# Nanobody variants against a DUF86 domain-containing protein

Target, a DUF86 domain-containing protein: MKGKEQRLPDYLGHMVEAIDRIGAYVGPMDKAGFVANMLVVDAVIRNIEVIGEASNKVRKHHRAFADEHPEVPWQGCYEMRSVVAHDYFKVDLDIVWETIKNDLPGMRRDVQALLDRLAREQGAAAPSSQGTGD

Starting nanobody, numbered sequentially along the chain: EVQLLESGGGEVQPGGSLRLSCAASGFDFGFHNMSWYRQAPGKQREWVSVIRRSGSTEYAESVKGRFTISRDNAKNTLYLQMSSLRAEDTAVYYCAKYPIFIKEEPDYWGQGTLVTVKP

The two are predicted to dock like this:
């Protein structure tokens, strides 16, 4: 039971970290540079898988939390992972680029806000670090 | 489970207008490209229009300037506003969903809504 509660902030953190790695790997590229650089494309896809797995862990193991926060597309993130893992040869890299530019920044903001709120609530509820509450 | 439920079909006079709706459920609607297709009696199903997750749109040449595709991601609903309707627009109209990251082929279809333009 403690492991499940401690894992929620970890899953959210994994999502934020993966989004940040995608941003760092893409850097100042434009779309044409991105689709032409298979090393960067592969690194981005790997982190899309991380986002999807972490999101599915939240959806499966912390369902009440996921249901309370529909601003994060938990199922959609897992669906992204499923497509890149099982249908990777059909993936349209222009759509992946649009996801990076248009969806991930907002998602990062929303997930980070949830993570910050969890940290405030746990800090208020458990001033001693005796393993309770987190 | 993915569901696509079209509505808004009916009979209309030439030059008239109709608005089709497609209520979507079972997936994160805003992450997917969406299309309208149509099938006239005895003909193959044909693409009408697409709206991408970015909001960009494309239309078949036969409907450009007369039809407008749109989406409301908050309501999980796809729309097709049809105007200046002609007899050749008579068809069953289908809502179609693409898999995330894939643009080549829809993976789910609605059951359709009939549009009849009386001669």
């Amino acid at each position: 039971m403690k492991g499940k509660e401690q894992r929620l902030p970890d899953y959210l953190g994994h999502m934020v970290e993966a989004i940040d790695r995608i941003g760092a790997y893409v850097g100042p590229m434009d779309k044409a540079g991105f689709v032409a650089n298979m090393l960067v494309v592969d690194a981005v896809i790997r982190n899309i898988e991380v986002i999807g797995e972490a999101s599915n862990k939240v959806r499966k193991h912390h369902r009440a939390f996921a249901d309370e926060h529909p601003e994060v597309p938990w199922q959609g993130c897992y669906e992204m992972r499923s497509v890149v893992a099982h249908d990777y040869f059909k993936v349209d890299l222009d759509i992946v680029w649009e996801t990076i530019k248009n969806d991930l920044p907002g998602m990062r903001r929303d997930v980070q806000a949830l993570l910050d709120r969890l940290a405030r609530e746990q800090g208020a509820a458990a001033p001693s670090s005796q393993g309770t509450g987190d | 489970e993915v569901q696509l439920l079209e509505s808004g079909g009916g009979e209309v006079q030439p030059g008239g207008s109709l608005r089709l709706s497609c209520a979507a459920s079972g997936f994160d609607f805003g992450f997917h490209n969406m299309s309208w297709y149509r099938q006239a009696p005895g003909k193959q199903r044909e693409w009408v229009s697409v709206i991408r997750r970015s909001g960009s749109t494309e239309y078949a040449e036969s409907v450009k300037g007369r039809f407008t595709i749109s989406r409301d991601n908050a309501k999980n609903t796809l729309y097709l506003q049809m105007s200046s309707l002609r007899a050749e627009d008579t068809a069953v109209y289908y809502c179609a969903k693409y898999p995330i990251f894939i643009k080549e082929e829809p993976d789910y279809w609605g059951q359709g809504t009939l549009v009849t333009v009386k001669p």

All structures and effects here are computed predictions, unconfirmed by experiment.

## 1. Arginine 53 to alanine

Changing arginine 53 to alanine in CDR2 gives a poorer predicted binder than the starting design, which remains the template for further replacements. Neither is placed reliably on the target, so contacts cannot explain the difference.

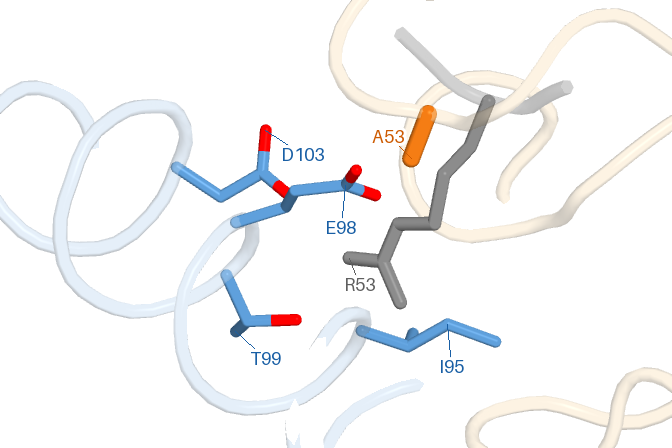
Arginine 53 to alanine, with the old side chain gray, the new one orange, and target Ile95, Glu98, Thr99 and Asp103 blue. In every panel, a dashed line is a polar contact in that particular model; some don't hold up in repeat predictions, and the text doesn't count them.

## 2. Isoleucine 100 to lysine, phenylalanine 101 to asparagine

In CDR3, isoleucine 100 to lysine with phenylalanine 101 to asparagine is predicted to be deleterious, and both are dropped. The pose remains uncertain. Losing hydrophobic surface may be the cause, but neither replacement can be singled out.

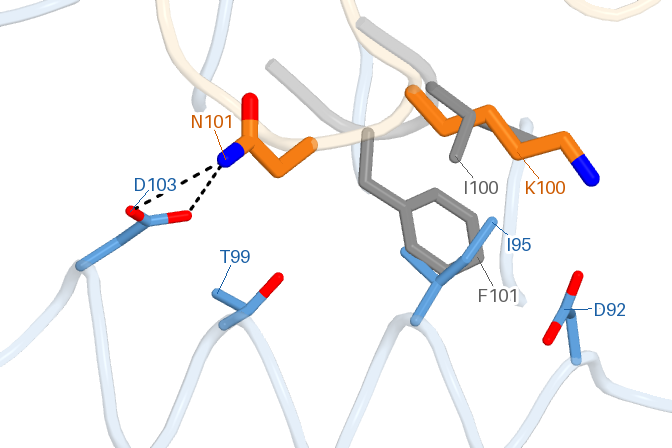
Isoleucine 100 to lysine and phenylalanine 101 to asparagine, the template overlaid on the variant's pose, with target Asp92, Ile95, Thr99 and Asp103.

## 3. Phenylalanine 31 to asparagine

Predicted affinity decreases on changing phenylalanine 31 to asparagine in CDR1, so the template stands. A small amide offers less packing surface than an aromatic ring, though no dependable pose supports that explanation.

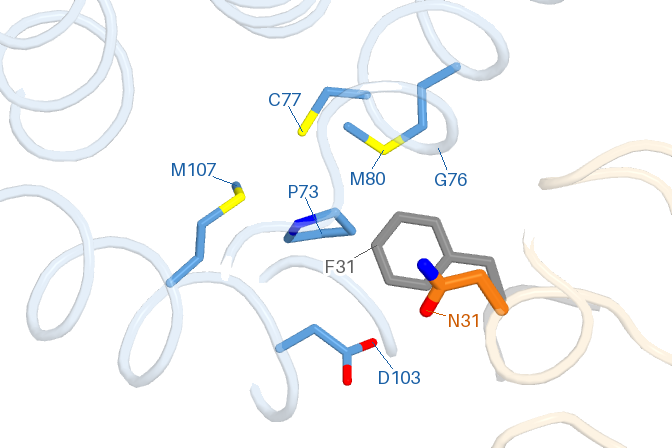
Phenylalanine 31 to asparagine, with target Pro73, Gly76, Met80 and Asp103.

## 4. Asparagine 33 to aspartate

Asparagine 33 to aspartate is predicted to be roughly neutral and is not kept. It adds a negative charge to CDR1 with little change in shape, and the nanobody's placement stays unresolved.

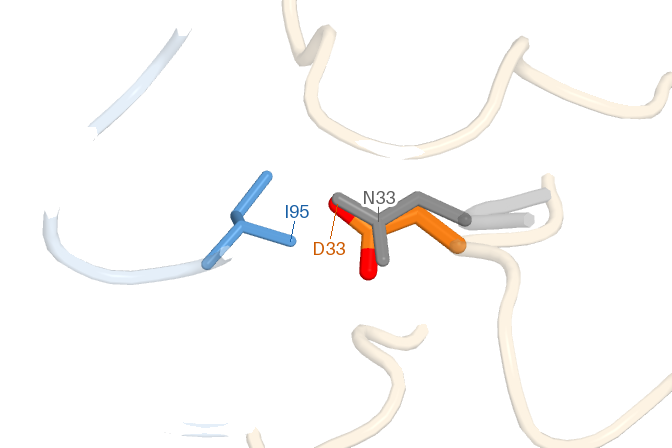
Asparagine 33 to aspartate, with target Ile95.

## 5. Aspartate 28 to glutamine

Aspartate 28 to glutamine in CDR1 yields a better predicted binder, which becomes the template. A credible pose now emerges. Gln28 rests against target Pro73 and Gly76 and hydrogen-bonds to the Gly76 backbone, while its own backbone bonds to target Glu79. A longer, neutral amide plausibly suits this spot better than a carboxylate, which Glu79 could repel.

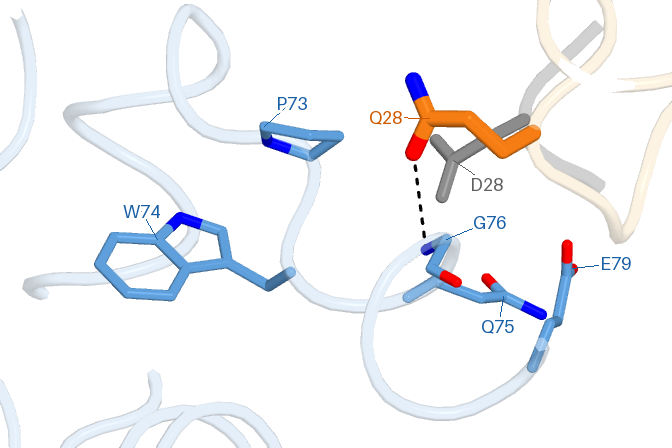
Aspartate 28 to glutamine, with target Pro73, Gly76 and Glu79.

## 6. Isoleucine 102 to threonine

Isoleucine 102 to threonine in CDR3 is predicted to be very harmful and is discarded. The template's Ile102 lies against target Val83 and Lys90, whereas the variant has no reliable placement. Threonine, smaller and more polar, probably covers the valine and the lysine's hydrocarbon stem less well.

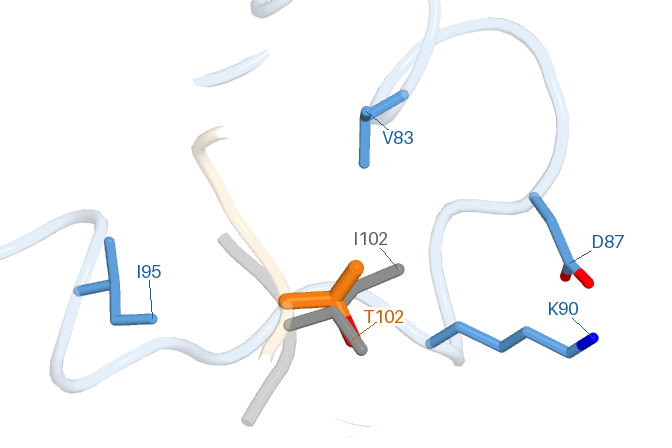
Isoleucine 102 to threonine, with target Val83 and Lys90.

## 7. Isoleucine 102 to valine, glutamate 105 to tyrosine

With isoleucine 102 to valine and glutamate 105 to tyrosine, the nanobody is far less likely to bind, by the model. It loses its defined pose, and the template is unchanged. Binder Glu105 only grazes target Lys90, so trimming the better-packed Ile102 is a plausible cause, but the bulky tyrosine could also be responsible.

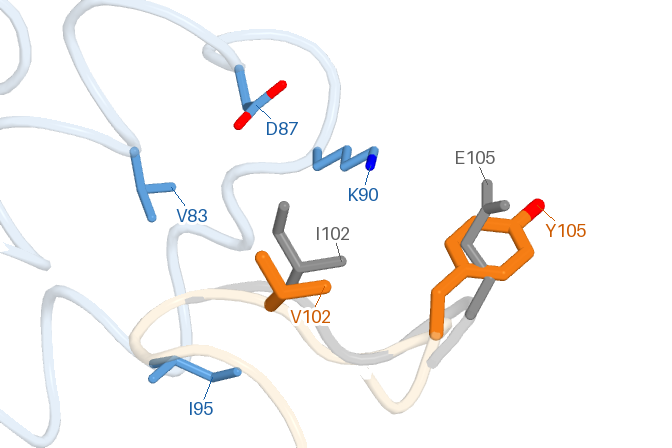
Isoleucine 102 to valine and glutamate 105 to tyrosine, with target Val83, Asp87 and Lys90.

## 8. Arginine 53 to valine, isoleucine 100 to valine

Predicted affinity increases with arginine 53 to valine plus isoleucine 100 to valine, and both enter the template. Arg53's hydrogen bond to target Thr99 and salt bridge to target Asp103 give way to Val53 packing against target Glu98. Val100, like the isoleucine, meets target Glu79, Met80 and Val83.

Elsewhere, binder Phe31 gains contact with target Met80 and Asp103, and binder Ser54 with target Glu98, while binder Gln28 loses its links to target Gly76 and Glu79. The smaller side chains may let the loops settle into packing that outweighs the lost polar bonds, though their separate contributions are unknown.

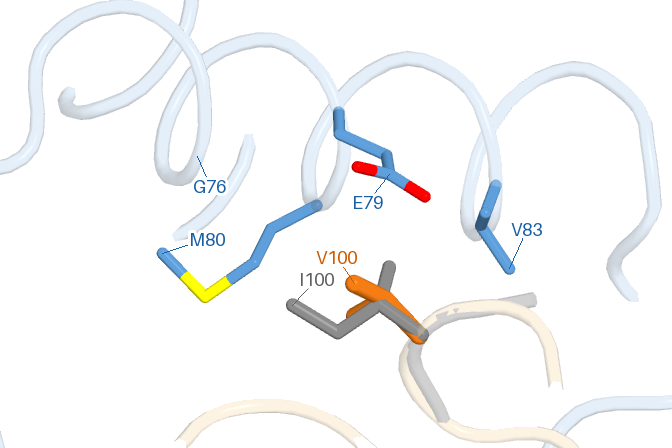
Isoleucine 100 to valine, with target Gly76, Glu79, Met80 and Val83.

## 9. Histidine 32 to isoleucine

Histidine 32 to isoleucine in CDR1 makes a much poorer predicted binder and is set aside. His32 merely brushes target Glu79, which hardly explains why the variant's pose becomes uncertain. The histidine may help shape the loop.

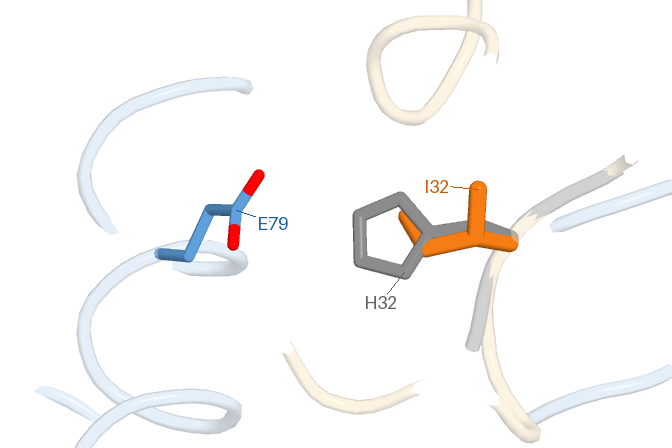
Histidine 32 to isoleucine, overlaid on the template's pose, with target Glu79.

## 10. Valine 100 to leucine

Predicted affinity decreases sharply with valine 100 to leucine, so valine stays. Val100 fits against the target helix bearing Glu79, Met80 and Val83, but the leucine variant cannot be placed with confidence. Both valine and isoleucine sit there, suggesting that the site prefers branching close to the backbone, which leucine lacks.

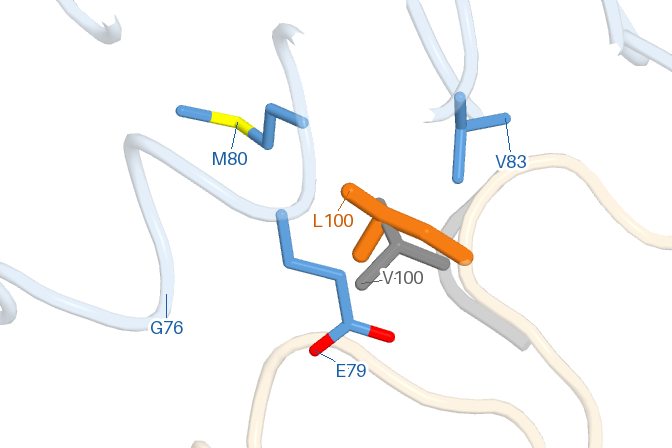
Valine 100 to leucine, overlaid on the template's pose, with target Glu79, Met80 and Val83.

## 11. Proline 99 to alanine, phenylalanine 101 to isoleucine

Together, proline 99 to alanine and phenylalanine 101 to isoleucine are predicted to be strongly deleterious, and neither is kept. In the template, Pro99 has only marginal contact with target Glu79. Phe101 nestles among target Ile48, Met80, Val83, Val84, Ile95, Val96 and Thr99, with a backbone-to-backbone hydrogen bond to target Asp92.

The variant has no trustworthy pose. Isoleucine may underfill this hydrophobic pocket between helices, or removing the proline may loosen CDR3.

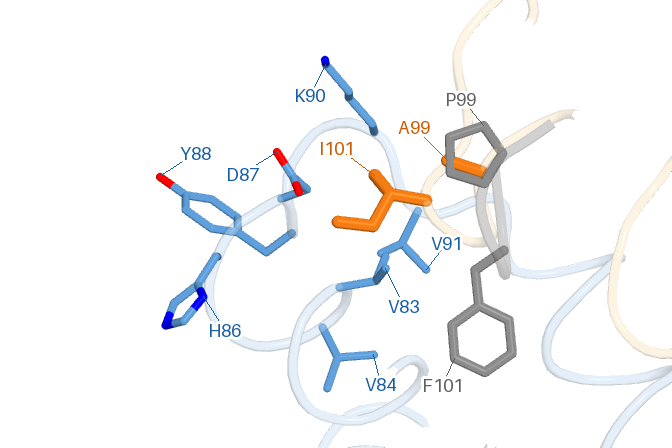
Proline 99 to alanine and phenylalanine 101 to isoleucine, overlaid on the template's pose, with target Val83, Val84, Asp87 and Val91.

## 12. Glutamine 28 to isoleucine, phenylalanine 101 to asparagine

Combining glutamine 28 to isoleucine with phenylalanine 101 to asparagine is predicted to be harmful, and the template stands. The nanobody docks differently: position 28 moves from target Pro73 to Met80 and Thr99, while Asn101 sits outside the pocket, just reaching target Arg109. A polar amide is probably a poor match for that pocket, although either replacement could drive the shift.

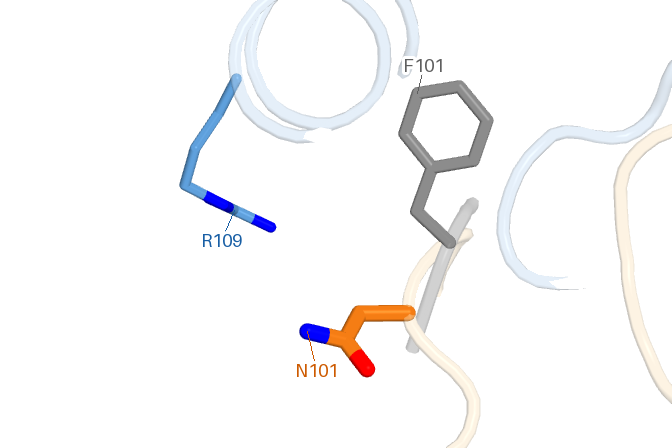
Phenylalanine 101 to asparagine, the template overlaid on the variant's pose, with target Arg109.

## 13. Isoleucine 102 to glutamine

By the model, isoleucine 102 to glutamine leaves the nanobody much less likely to bind, so isoleucine is retained. Packing against target Val83 and Lys90 gives way to an uncertain pose. Glutamine has ample length, so, taken with the threonine and valine variants, this suggests a need for isoleucine's nonpolar bulk.

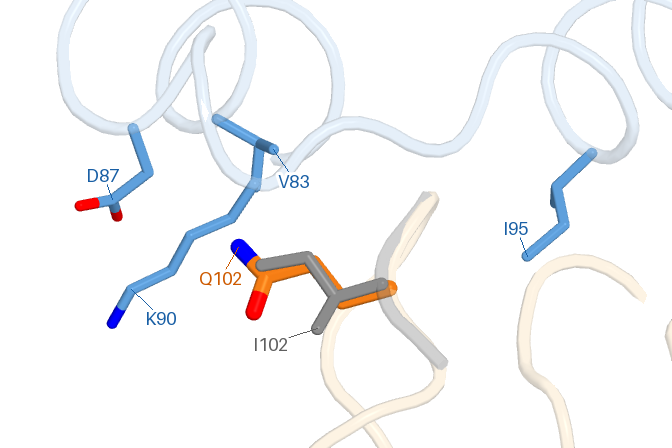
Isoleucine 102 to glutamine, with target Val83 and Lys90.

## 14. Glycine 30 to serine

Glycine 30 to serine in CDR1 is predicted to be beneficial and joins the template. Gly30 has no consistent partner, whereas Ser30 hydrogen-bonds to target Asp103. Binder Val53 also gains contact with target Ile95. The small hydroxyl seems to engage the carboxylate once paired with binder Arg53 without crowding the interface.

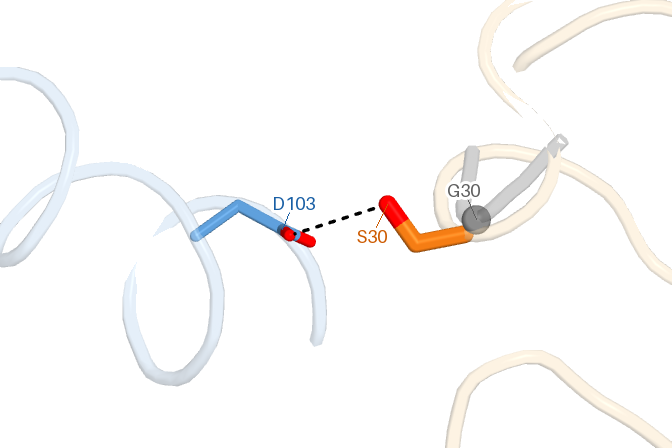
Glycine 30 to serine, with target Asp103.

## 15. Lysine 103 to proline

Lysine 103 to proline in CDR3 produces a better predicted binder and a new template. Lys103 both touches target Asp92 and forms a salt bridge with it. Pro103 gives up the bridge, keeps the packing and also reaches target Ile95, while binder Phe101 adds target Val91. Extra nonpolar contact, perhaps with a stiffer loop, appears to outweigh the charge pair.

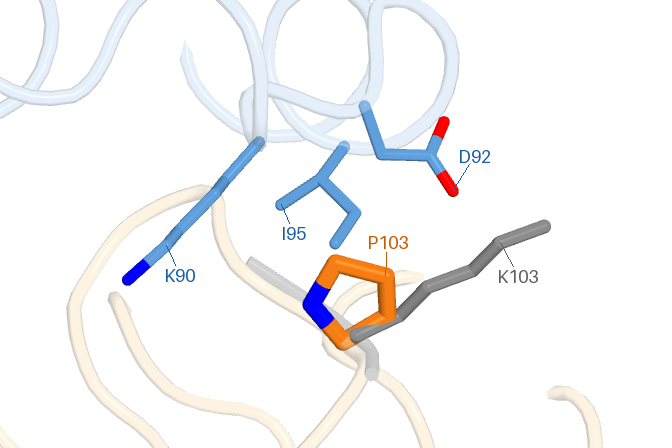
Lysine 103 to proline, with target Lys90, Asp92 and Ile95.

## 16. Serine 54 to asparagine

Predicted affinity decreases greatly with serine 54 to asparagine in CDR2, and serine is kept. Either residue lies against target Glu98, but other contacts disappear: binder Ser30's hydrogen bond to target Asp103, and the packing of binder Phe31 and Val53 against target Thr99 and Ile95, respectively. The larger amide may push both loops away from this helix.

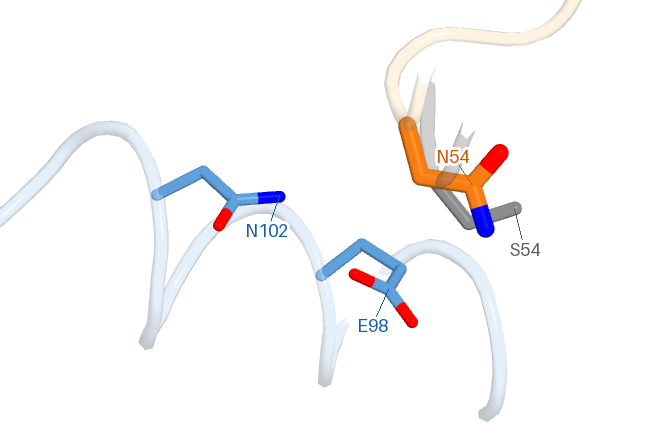
Serine 54 to asparagine, with target Glu98 and Asn102.

## The resulting design

The best design overall is variant 15: EVQLLESGGGEVQPGGSLRLSCAASGFQFSFHNMSWYRQAPGKQREWVSVIRVSGSTEYAESVKGRFTISRDNAKNTLYLQMSSLRAEDTAVYYCAKYPVFIPEEPDYWGQGTLVTVKP

It carries Gln28, Ser30, Val53, Val100 and Pro103 as replacements. It is a far better predicted binder than the starting design, though confidence in its modelled interface is only moderate.

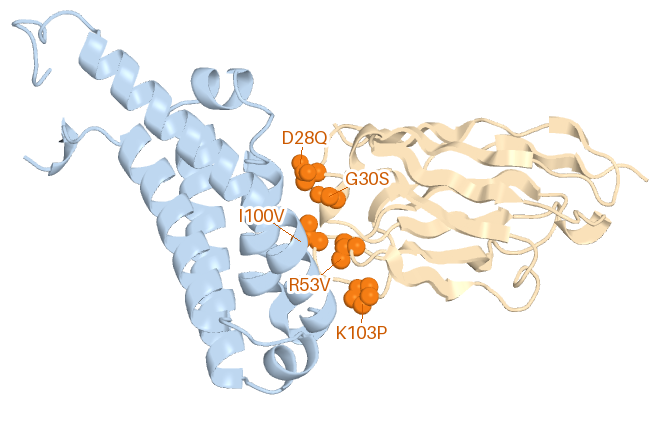
The final complex, with the target pale blue, the binder pale orange and side chains that differ from the start as orange spheres.

## What this target wants from a binder

The predictions favor a hydrophobic CDR3 centered on an aromatic Phe101, in the pocket lined by target Met80, Val83, Val84, Ile95 and Val96. Around it they favor a beta-branched residue at binder position 100, isoleucine at 102 and proline at 103.

In CDR1, they favor neutral glutamine at 28, Phe31 spanning target Pro73 to Asp103, and a small hydrogen-bond donor at 30 facing that aspartate. In CDR2, compact Val53 and Ser54 suit the helix around target Glu98, although valine was tested only alongside Val100, and alanine at 53 is disfavored in the starting design.

They argue against polar residues at binder positions 101 and 102, leucine at 100, asparagine at 31 or 54, and isoleucine at 32. Overall, close fit appears to matter more than charge pairing: the final modelled interface has no salt bridge and even leaves binder Asp107 near target Glu79, a possible repulsion that no variant tests.